Biochemist: The site mixes greasy side chains with acids and bases, mostly on helices, so a binder has to cover the nonpolar surface without stranding a charge. What are the sequences?

The target, a Hyphomicrobiales protein annotated as phage tail assembly chaperone protein, E, or 41 or 14, possibly a single domain of it: MTKTIQLKTPIEHNGTTYTELTFREATTGDVATAEAVGGGDFMQTLAIVASITGVPLPAIRQISMREFKRLAEEVKDLLGESEESAA

The starting 84-residue minibinder: SKTTMEGVPLMLDLMIYALGQLERLEEMAKNNPNDPAARARVVGESRKVLGEIDQEEPKFNPDDGPEFDLVRQMFRDLIAVAQQ

Computed backbone of the complex, before any changes:
């Protein structure tokens, strides 16, 4: 299952502009890769997003908190984070 | 016990909650600019969320401090506008 979400504000890294993000379901490998990035829980969440979208983490870090909230609501079940979508 | 990986509120859930409250309160302030009761409610509810953030933050990785501070500043900016 994949889900593509349009960005209201484009993000950029090394001359490449991204106007949308395509999410697939996270795997244990995505989580492991994110843990290797280090940092706090929020940074590791962004690293998971980078891993599953294929968009470089520096670009993902440009997403505003307001836009990130919207994206997270739509895709958090795909991120593989605690999956607290049940009750 | 098996319903969560960590058993405590997740960082993502807390951020979605706090930013959702911020958006709602910003809209209340914007739609009621000359209503003192609405402005007081925006201030009071914003302070309540700031208190919830303060209560929850110790449960997360200390390296998340800057992200919590960013959200706090967004609420403080709203309070400042609502008190003008």
């Amino acid at each position: 299952m994949t889900k593509t979400i349009q960005l209201k504000t484009p993000i950029e890294h090394n001359g490449t502009t991204y106007t949308e993000l395509t999410f697939r379901e996270a795997t244990t490998g995505d989580v492991a890769t994110a843990e290797a990035v280090g940092g706090g829980d929020f940074m590791q969440t962004l690293a998971i997003v980078a891993s599953i979208t294929g968009v470089p983490l520096p670009a993902i870090r440009q997403i505003s908190m307001r836009e990130f909230k919207r994206l997270a609501e739509e895709v958090k079940d795909l991120l593989g984070e605690s999956e607290e979508s049940a009750a | 016990s098996k319903t969560t990986m960590e058993g405590v509120p997740l960082m993502l859930d807390l951020m979605i909650y706090a930013l959702g409250q911020l958006e709602r309160l910003e809209e209340m302030a914007k739609n009621n600019p000359n209503d003192p009761a609405a402005r007081a409610r925006v201030v009071g509810e914003s302070r309540k969320v700031l208190g919830e953030i303060d209560q929850e933050e110790p449960k997360f990785n200390p390296d998340d401090g800057p992200e919590f501070d960013l959200v706090r500043q967004m609420f403080r900016d709203l309070i400042a506008v609502a008190q003008q």

Structural biologist: Every structure and binding outcome here is computed, not measured. The binder's first helix lays M11, L12, I16 and L19 across the target, while its third helix sits against target G40 to F42, M65 and R66. Each variant is compared with the parent, the best design so far.

Biochemist: What's the likely effect of D13W?

Structural biologist: Likely a large gain in binding, and this becomes the parent. Binder D13 forms a salt bridge with target K76, whereas the tryptophan has no lasting contact. Elsewhere, binder T4 gains packing on target E35 and Q44 and a hydrogen bond to Q44, while binder L12 leaves target F68 and binder E23 loses its bridge to target K69. The benefit may come from the helix settling differently.

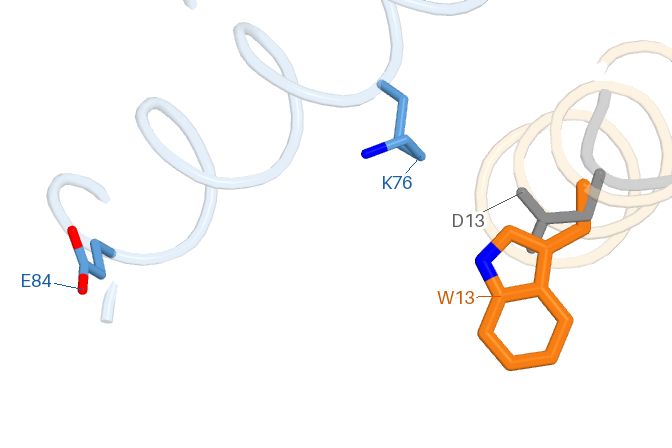
Binder D13W near target K76 and E84, with the old side chain gray, the new one orange and target residues blue. In every panel, a dashed line is a polar contact in that particular model; the text follows the consensus of the predictions, so the two can differ.

Biochemist: What is the expected outcome of W13D+N34D+L70E?

Structural biologist: Probably diminished binding. The restored aspartate finds no steady partner, binder position 34 has none before or after, and binder T4 loses its new contacts. Binder E70 still lies against target M65, but a carboxylate suits methionine less well than leucine does. The edits share the blame.

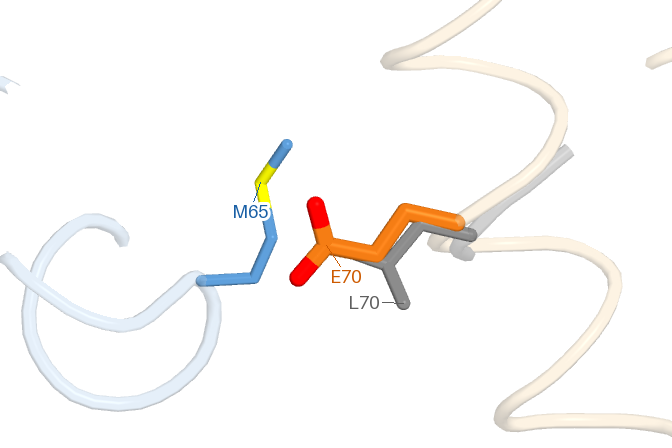
Binder L70E beside target M65.

Biochemist: With P9R, is binding tightened or loosened?

Structural biologist: Seemingly neither, in the prediction. The proline has no steady target contact, and the arginine only grazes target G80. Binder T4 trades its hydrogen bond to target Q44 for one to E35, and the small shifts appear to cancel.

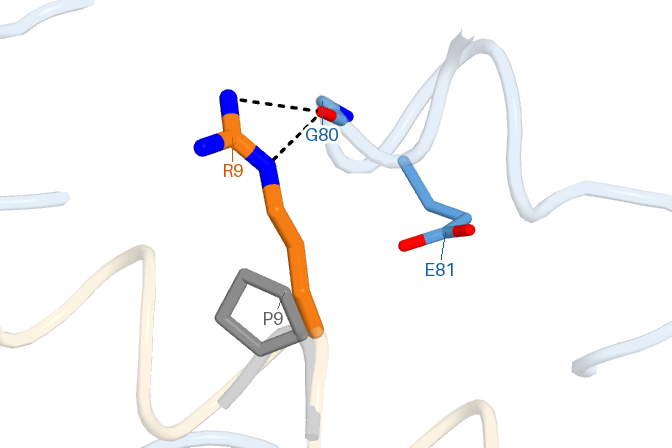
Binder P9R near target G80 and E81.

Biochemist: Is N34D alone likely to make the binder stickier?

Structural biologist: No, likely less sticky. Neither residue at this binder loop position holds a target contact, so the contacts don't explain the drop. It does mean that L70E need not be the cause of the earlier loss.

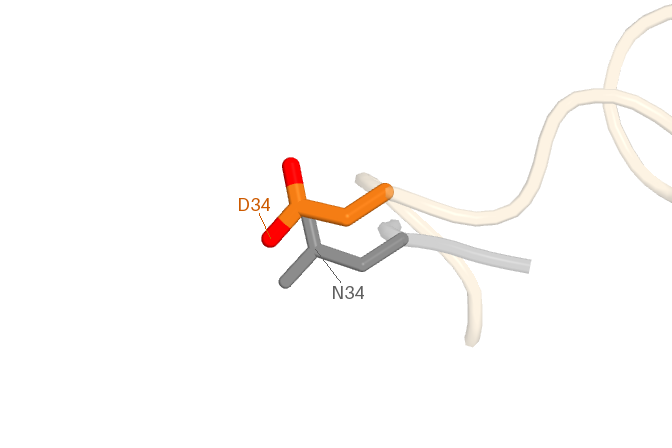
Binder N34D, with no target residue close enough to draw.

Biochemist: Does V8N+D63Y+M74Q cost us anything?

Structural biologist: Yes, predicted binding falls steeply, and no reliable pose emerges. In the parent, binder V8 nestles against target Q44, T45 and I48, binder M74 covers target M65 and R66, and binder D63 skims target G39 and G40. Turning nonpolar packing residues into amides could be costly, though the tyrosine may contribute too.

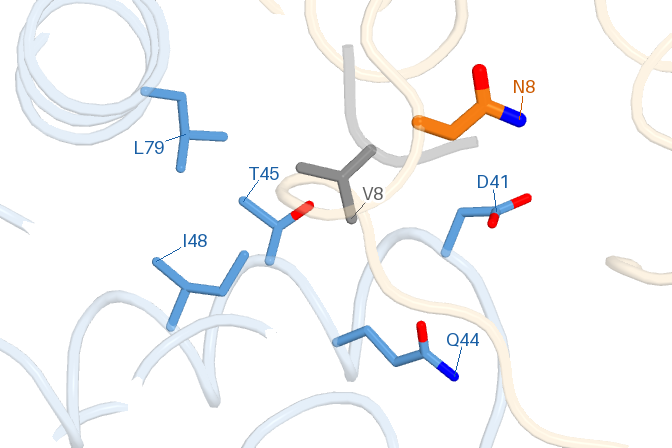
Binder V8N, laid onto the parent's pose, among target D41, Q44, T45, I48 and L79.

Biochemist: What should we expect from V8I+L22F+F60K?

Structural biologist: Likely a large loss, with no trustworthy placement on the target. Besides enlarging binder V8, this adds bulk at binder L22, which only brushes target R66, and replaces binder F60, which rests on target D41. Lysine might seem a good partner for that acid, but it gives up an aromatic ring. I can't separate the effects here.

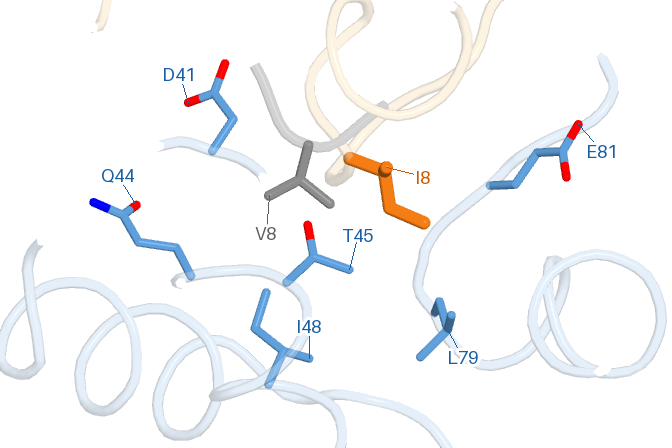
Binder V8I among target D41, Q44, T45, I48, L79 and E81.

Biochemist: And the expected outcome of E67Y?

Structural biologist: Probably much diminished binding. Binder E67 lies against target F42 and M65, and the tyrosine keeps only F42. Binder L12 also slips from target V75 and K76 toward F68. A ring beside phenylalanine sounds attractive, but this one may be too bulky to let the helices seat as before.

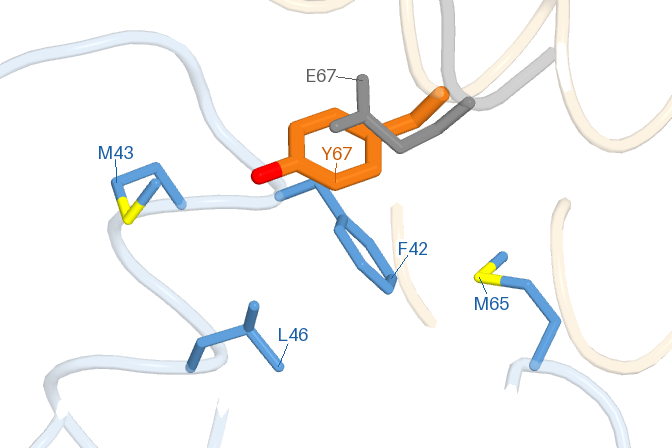
Binder E67Y near target F42, M43, L46 and M65.

Biochemist: Does K2Q+W13F+D64F tighten or loosen binding?

Structural biologist: It loosens it greatly, by the look of the prediction, which settles on no dependable pose. In the parent, binder K2 scarcely reaches target D41 and W13 has no steady partner. Binder D64, despite the like charge of target D41, hydrogen-bonds to the backbone of target D41 and F42. Phenylalanine cannot do that, making D64F my main suspect, though it isn't isolated.

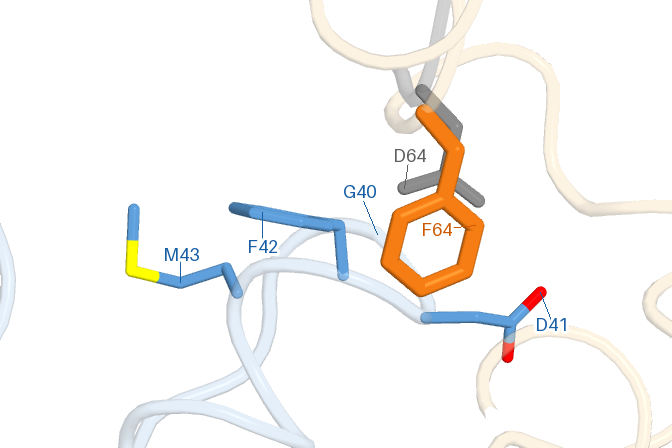
Binder D64F, laid onto the parent's pose, beside target G40, D41, F42 and M43.

Biochemist: Is P9R+W13D+R39K likely to be stickier?

Structural biologist: Yes, likely stickier, and it becomes the parent, so the tryptophan is gone. Binder R9 forms a salt bridge with target E83, and D13 regains its bridge to target K76. Binder position 39 stays off the interface, and binder T4 lets go of target Q44. The charge pairing is plausibly helpful, but P9R alone changed little and W13D appeared in a weaker variant, so the credit belongs to the combination.

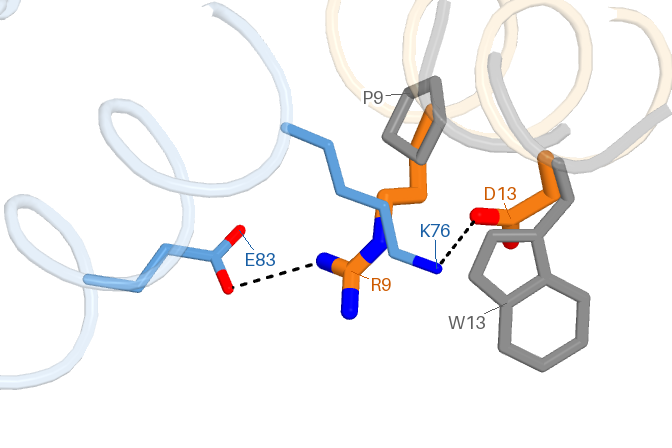
Binder P9R and W13D with target K76 and E83.

Biochemist: Is there a cost to K2Q+L12G+N61A?

Structural biologist: Yes, a great deal of predicted binding is lost. Binder L12 fills the space among target T45, A72, V75 and K76, while glycine hardly reaches A72 and also favors helices less. Binder position 2 loses the salt bridge it has with target D41 in this parent, and position 61 loses its backbone hydrogen bond to that residue. Any of these could matter.

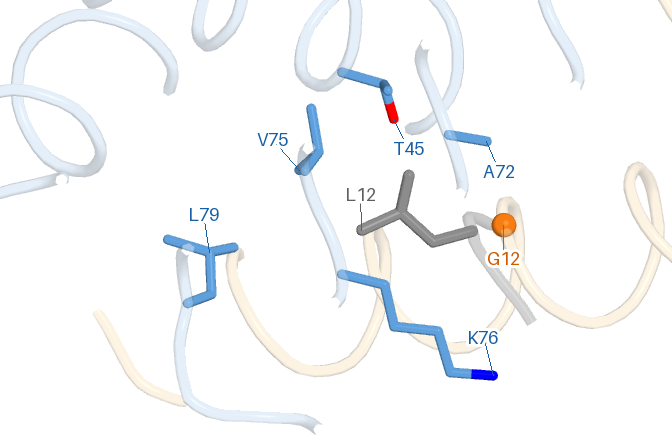
Binder L12G among target T45, A72, V75, K76 and L79.

Biochemist: What's the likely effect of R9L?

Structural biologist: Likely no real change, so the parent keeps arginine. The bridge to target E83 goes, and the leucine leans on target L79 instead. Nonpolar packing seems able to stand in for the charge pair.

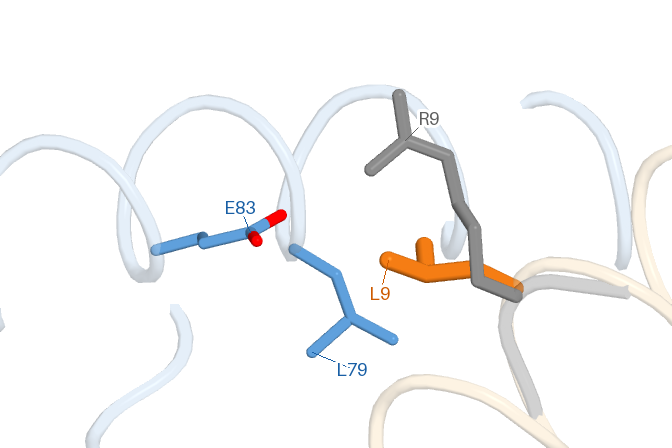
Binder R9L near target L79 and E83.

Biochemist: What outcome is expected for G20S?

Structural biologist: Probably unchanged binding. Binder G20 grazes target K69, and serine just brushes K69 and E73. There appears to be room for a small side chain, but it forms nothing substantial.

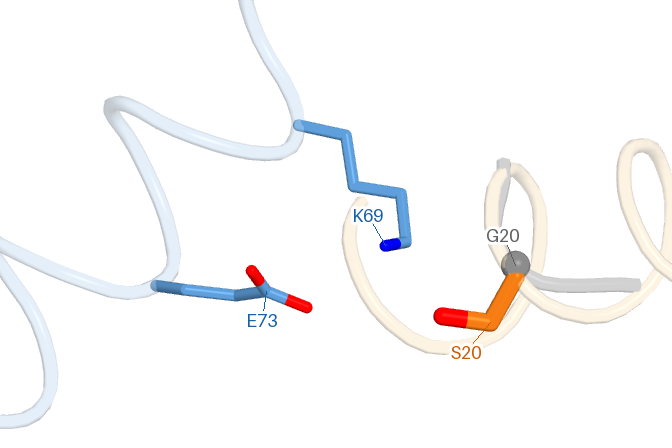
Binder G20S near target K69 and E73.

Biochemist: With E26D, is binding tighter or looser?

Structural biologist: Seemingly neither, as modelled. The shorter acid keeps the salt bridge to target R66, presumably because the long, flexible arginine can meet either one.

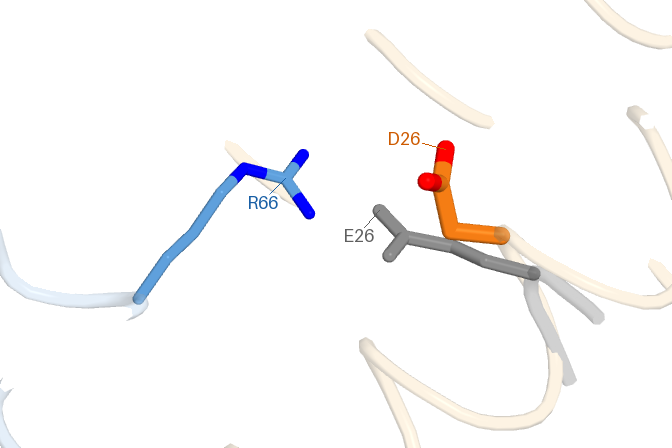
Binder E26D with target R66.

Biochemist: Would V8I alone make the binder stickier?

Structural biologist: No, binding is likely unchanged. Isoleucine keeps the valine's packing on target Q44 and T45, though not on I48. That points toward L22F or F60K in the earlier collapse, with the caveat that the parent was different then.

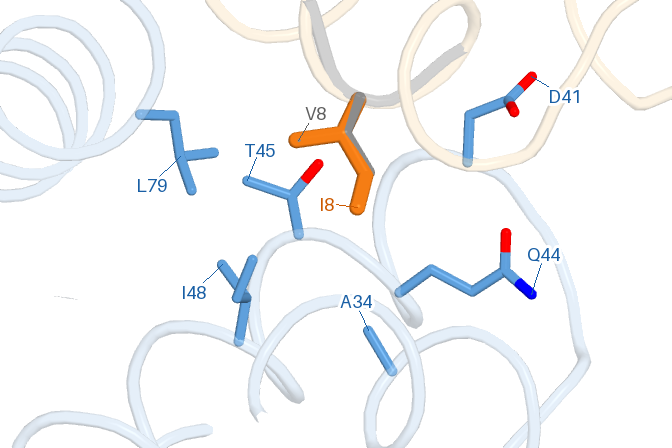
Binder V8I among target A34, D41, Q44, T45, I48 and L79.

Biochemist: Does L12F+E67K+L70A cost us binding?

Structural biologist: Yes, the predicted loss is large. Binder F12 keeps target T45 and A72 but exchanges V75 and K76 for F68 and L79. Binder K67 lies on target F42 and M65, with its charge reversed. Alanine at binder position 70 no longer reaches target M65, and binder V71 loses it too. Uncovering that methionine and reseating the first helix may both hurt.

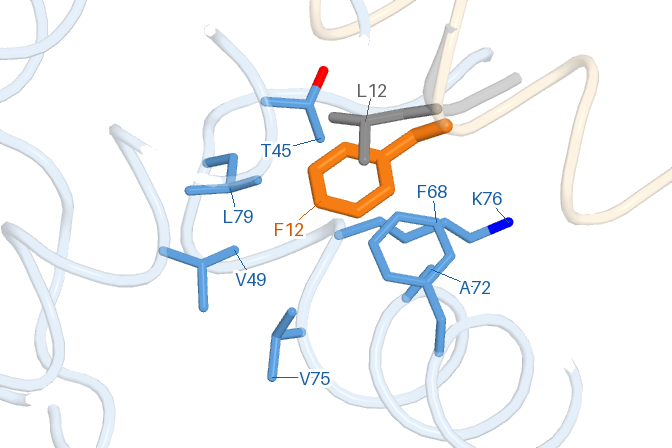
Binder L12F among target T45, V49, F68, A72, V75, K76 and L79.

Biochemist: What is L12Q+I16V+D64E likely to do?

Structural biologist: Likely a severe loss of binding, without a credible pose. Glutamine brings an amide to binder L12's largely nonpolar seat. Valine shortens binder I16, which rests on target A72, E73 and K76. Glutamate keeps binder D64's charge but may overshoot the target backbone. Even modest edits can add up, and none is tested alone.

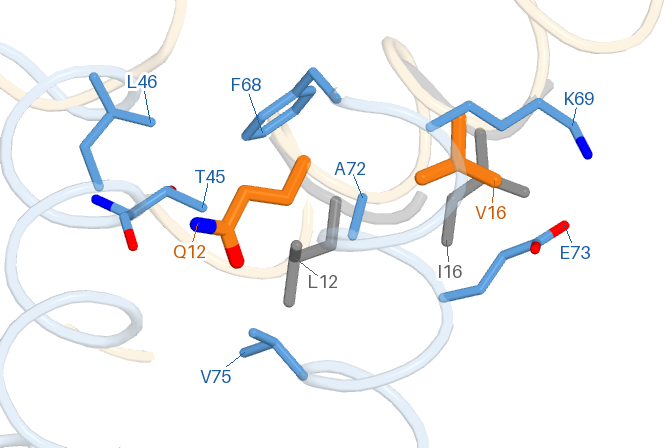
Binder L12Q and I16V, laid onto the parent's pose, near target T45, L46, F68, K69, A72, E73 and V75.

Biochemist: What do we expect from G7I?

Structural biologist: Probably diminished binding. Glycine only skims target D41, and isoleucine presses against it. Binder K2 loses its bridge to that acid, binder V8 leaves target Q44, and binder L12 moves from target V75 to F68. The added bulk seems to displace useful contacts.

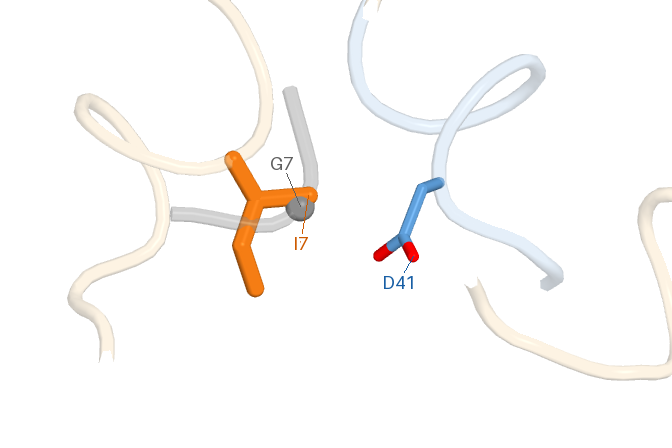
Binder G7I beside target D41.

Biochemist: Does V8Q tighten or loosen things?

Structural biologist: It loosens binding sharply, going by the prediction. Glutamine hydrogen-bonds to target Q44 and still touches I48, but loses the valine's packing on T45. Binder K2, M15 and I16 also lose contact with target D41, F68 and K76, respectively. Since isoleucine is tolerated and the asparagine variant also fared badly, I infer that this position prefers a compact nonpolar side chain.

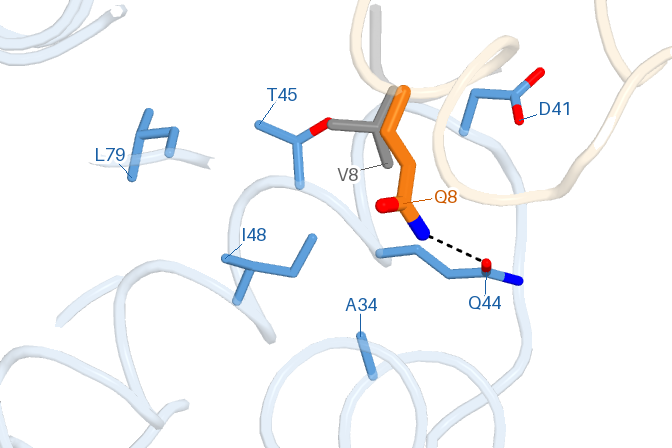
Binder V8Q among target A34, D41, Q44, T45, I48 and L79.

Biochemist: Which design comes out best overall?

Structural biologist: The P9R+W13D+R39K variant, which differs from the start only by P9R+R39K. It is predicted to bind far better than the start, with a confidently modelled interface.

Its sequence is: SKTTMEGVRLMLDLMIYALGQLERLEEMAKNNPNDPAAKARVVGESRKVLGEIDQEEPKFNPDDGPEFDLVRQMFRDLIAVAQQ

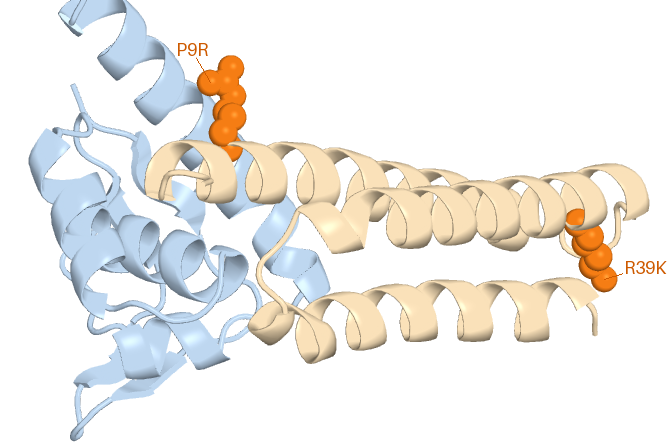
The final complex, with the target pale blue, the binder pale orange and the side chains that differ from the start as orange spheres.

Biochemist: So what does this target want from a binder?

Structural biologist: The predictions favor a nonpolar stripe on the first helix. Binder position 8 takes valine or isoleucine against target Q44 and T45, and L12 sits among target T45, A72, V75 and K76, supported by binder M11, M15, I16 and L19. On the third helix, L70, V71 and M74 cover target M65, E67 rests on target F42, and D64 hydrogen-bonds to the backbone of target D41 and F42. For positions 12, 16, 64, 70 and 74, the evidence comes only from combined edits.

The edges look more forgiving. Binder position 9 accepts arginine toward target E83 or leucine toward L79, position 26 takes either acid opposite target R66, and position 20 tolerates serine. Binder D13 pairs with target K76 in the best design, although tryptophan did well in another background. The predictions argue against glutamine at binder position 8, isoleucine at 7, tyrosine at 67 and aspartate at 34, and against adding a new contact at the price of the existing fit.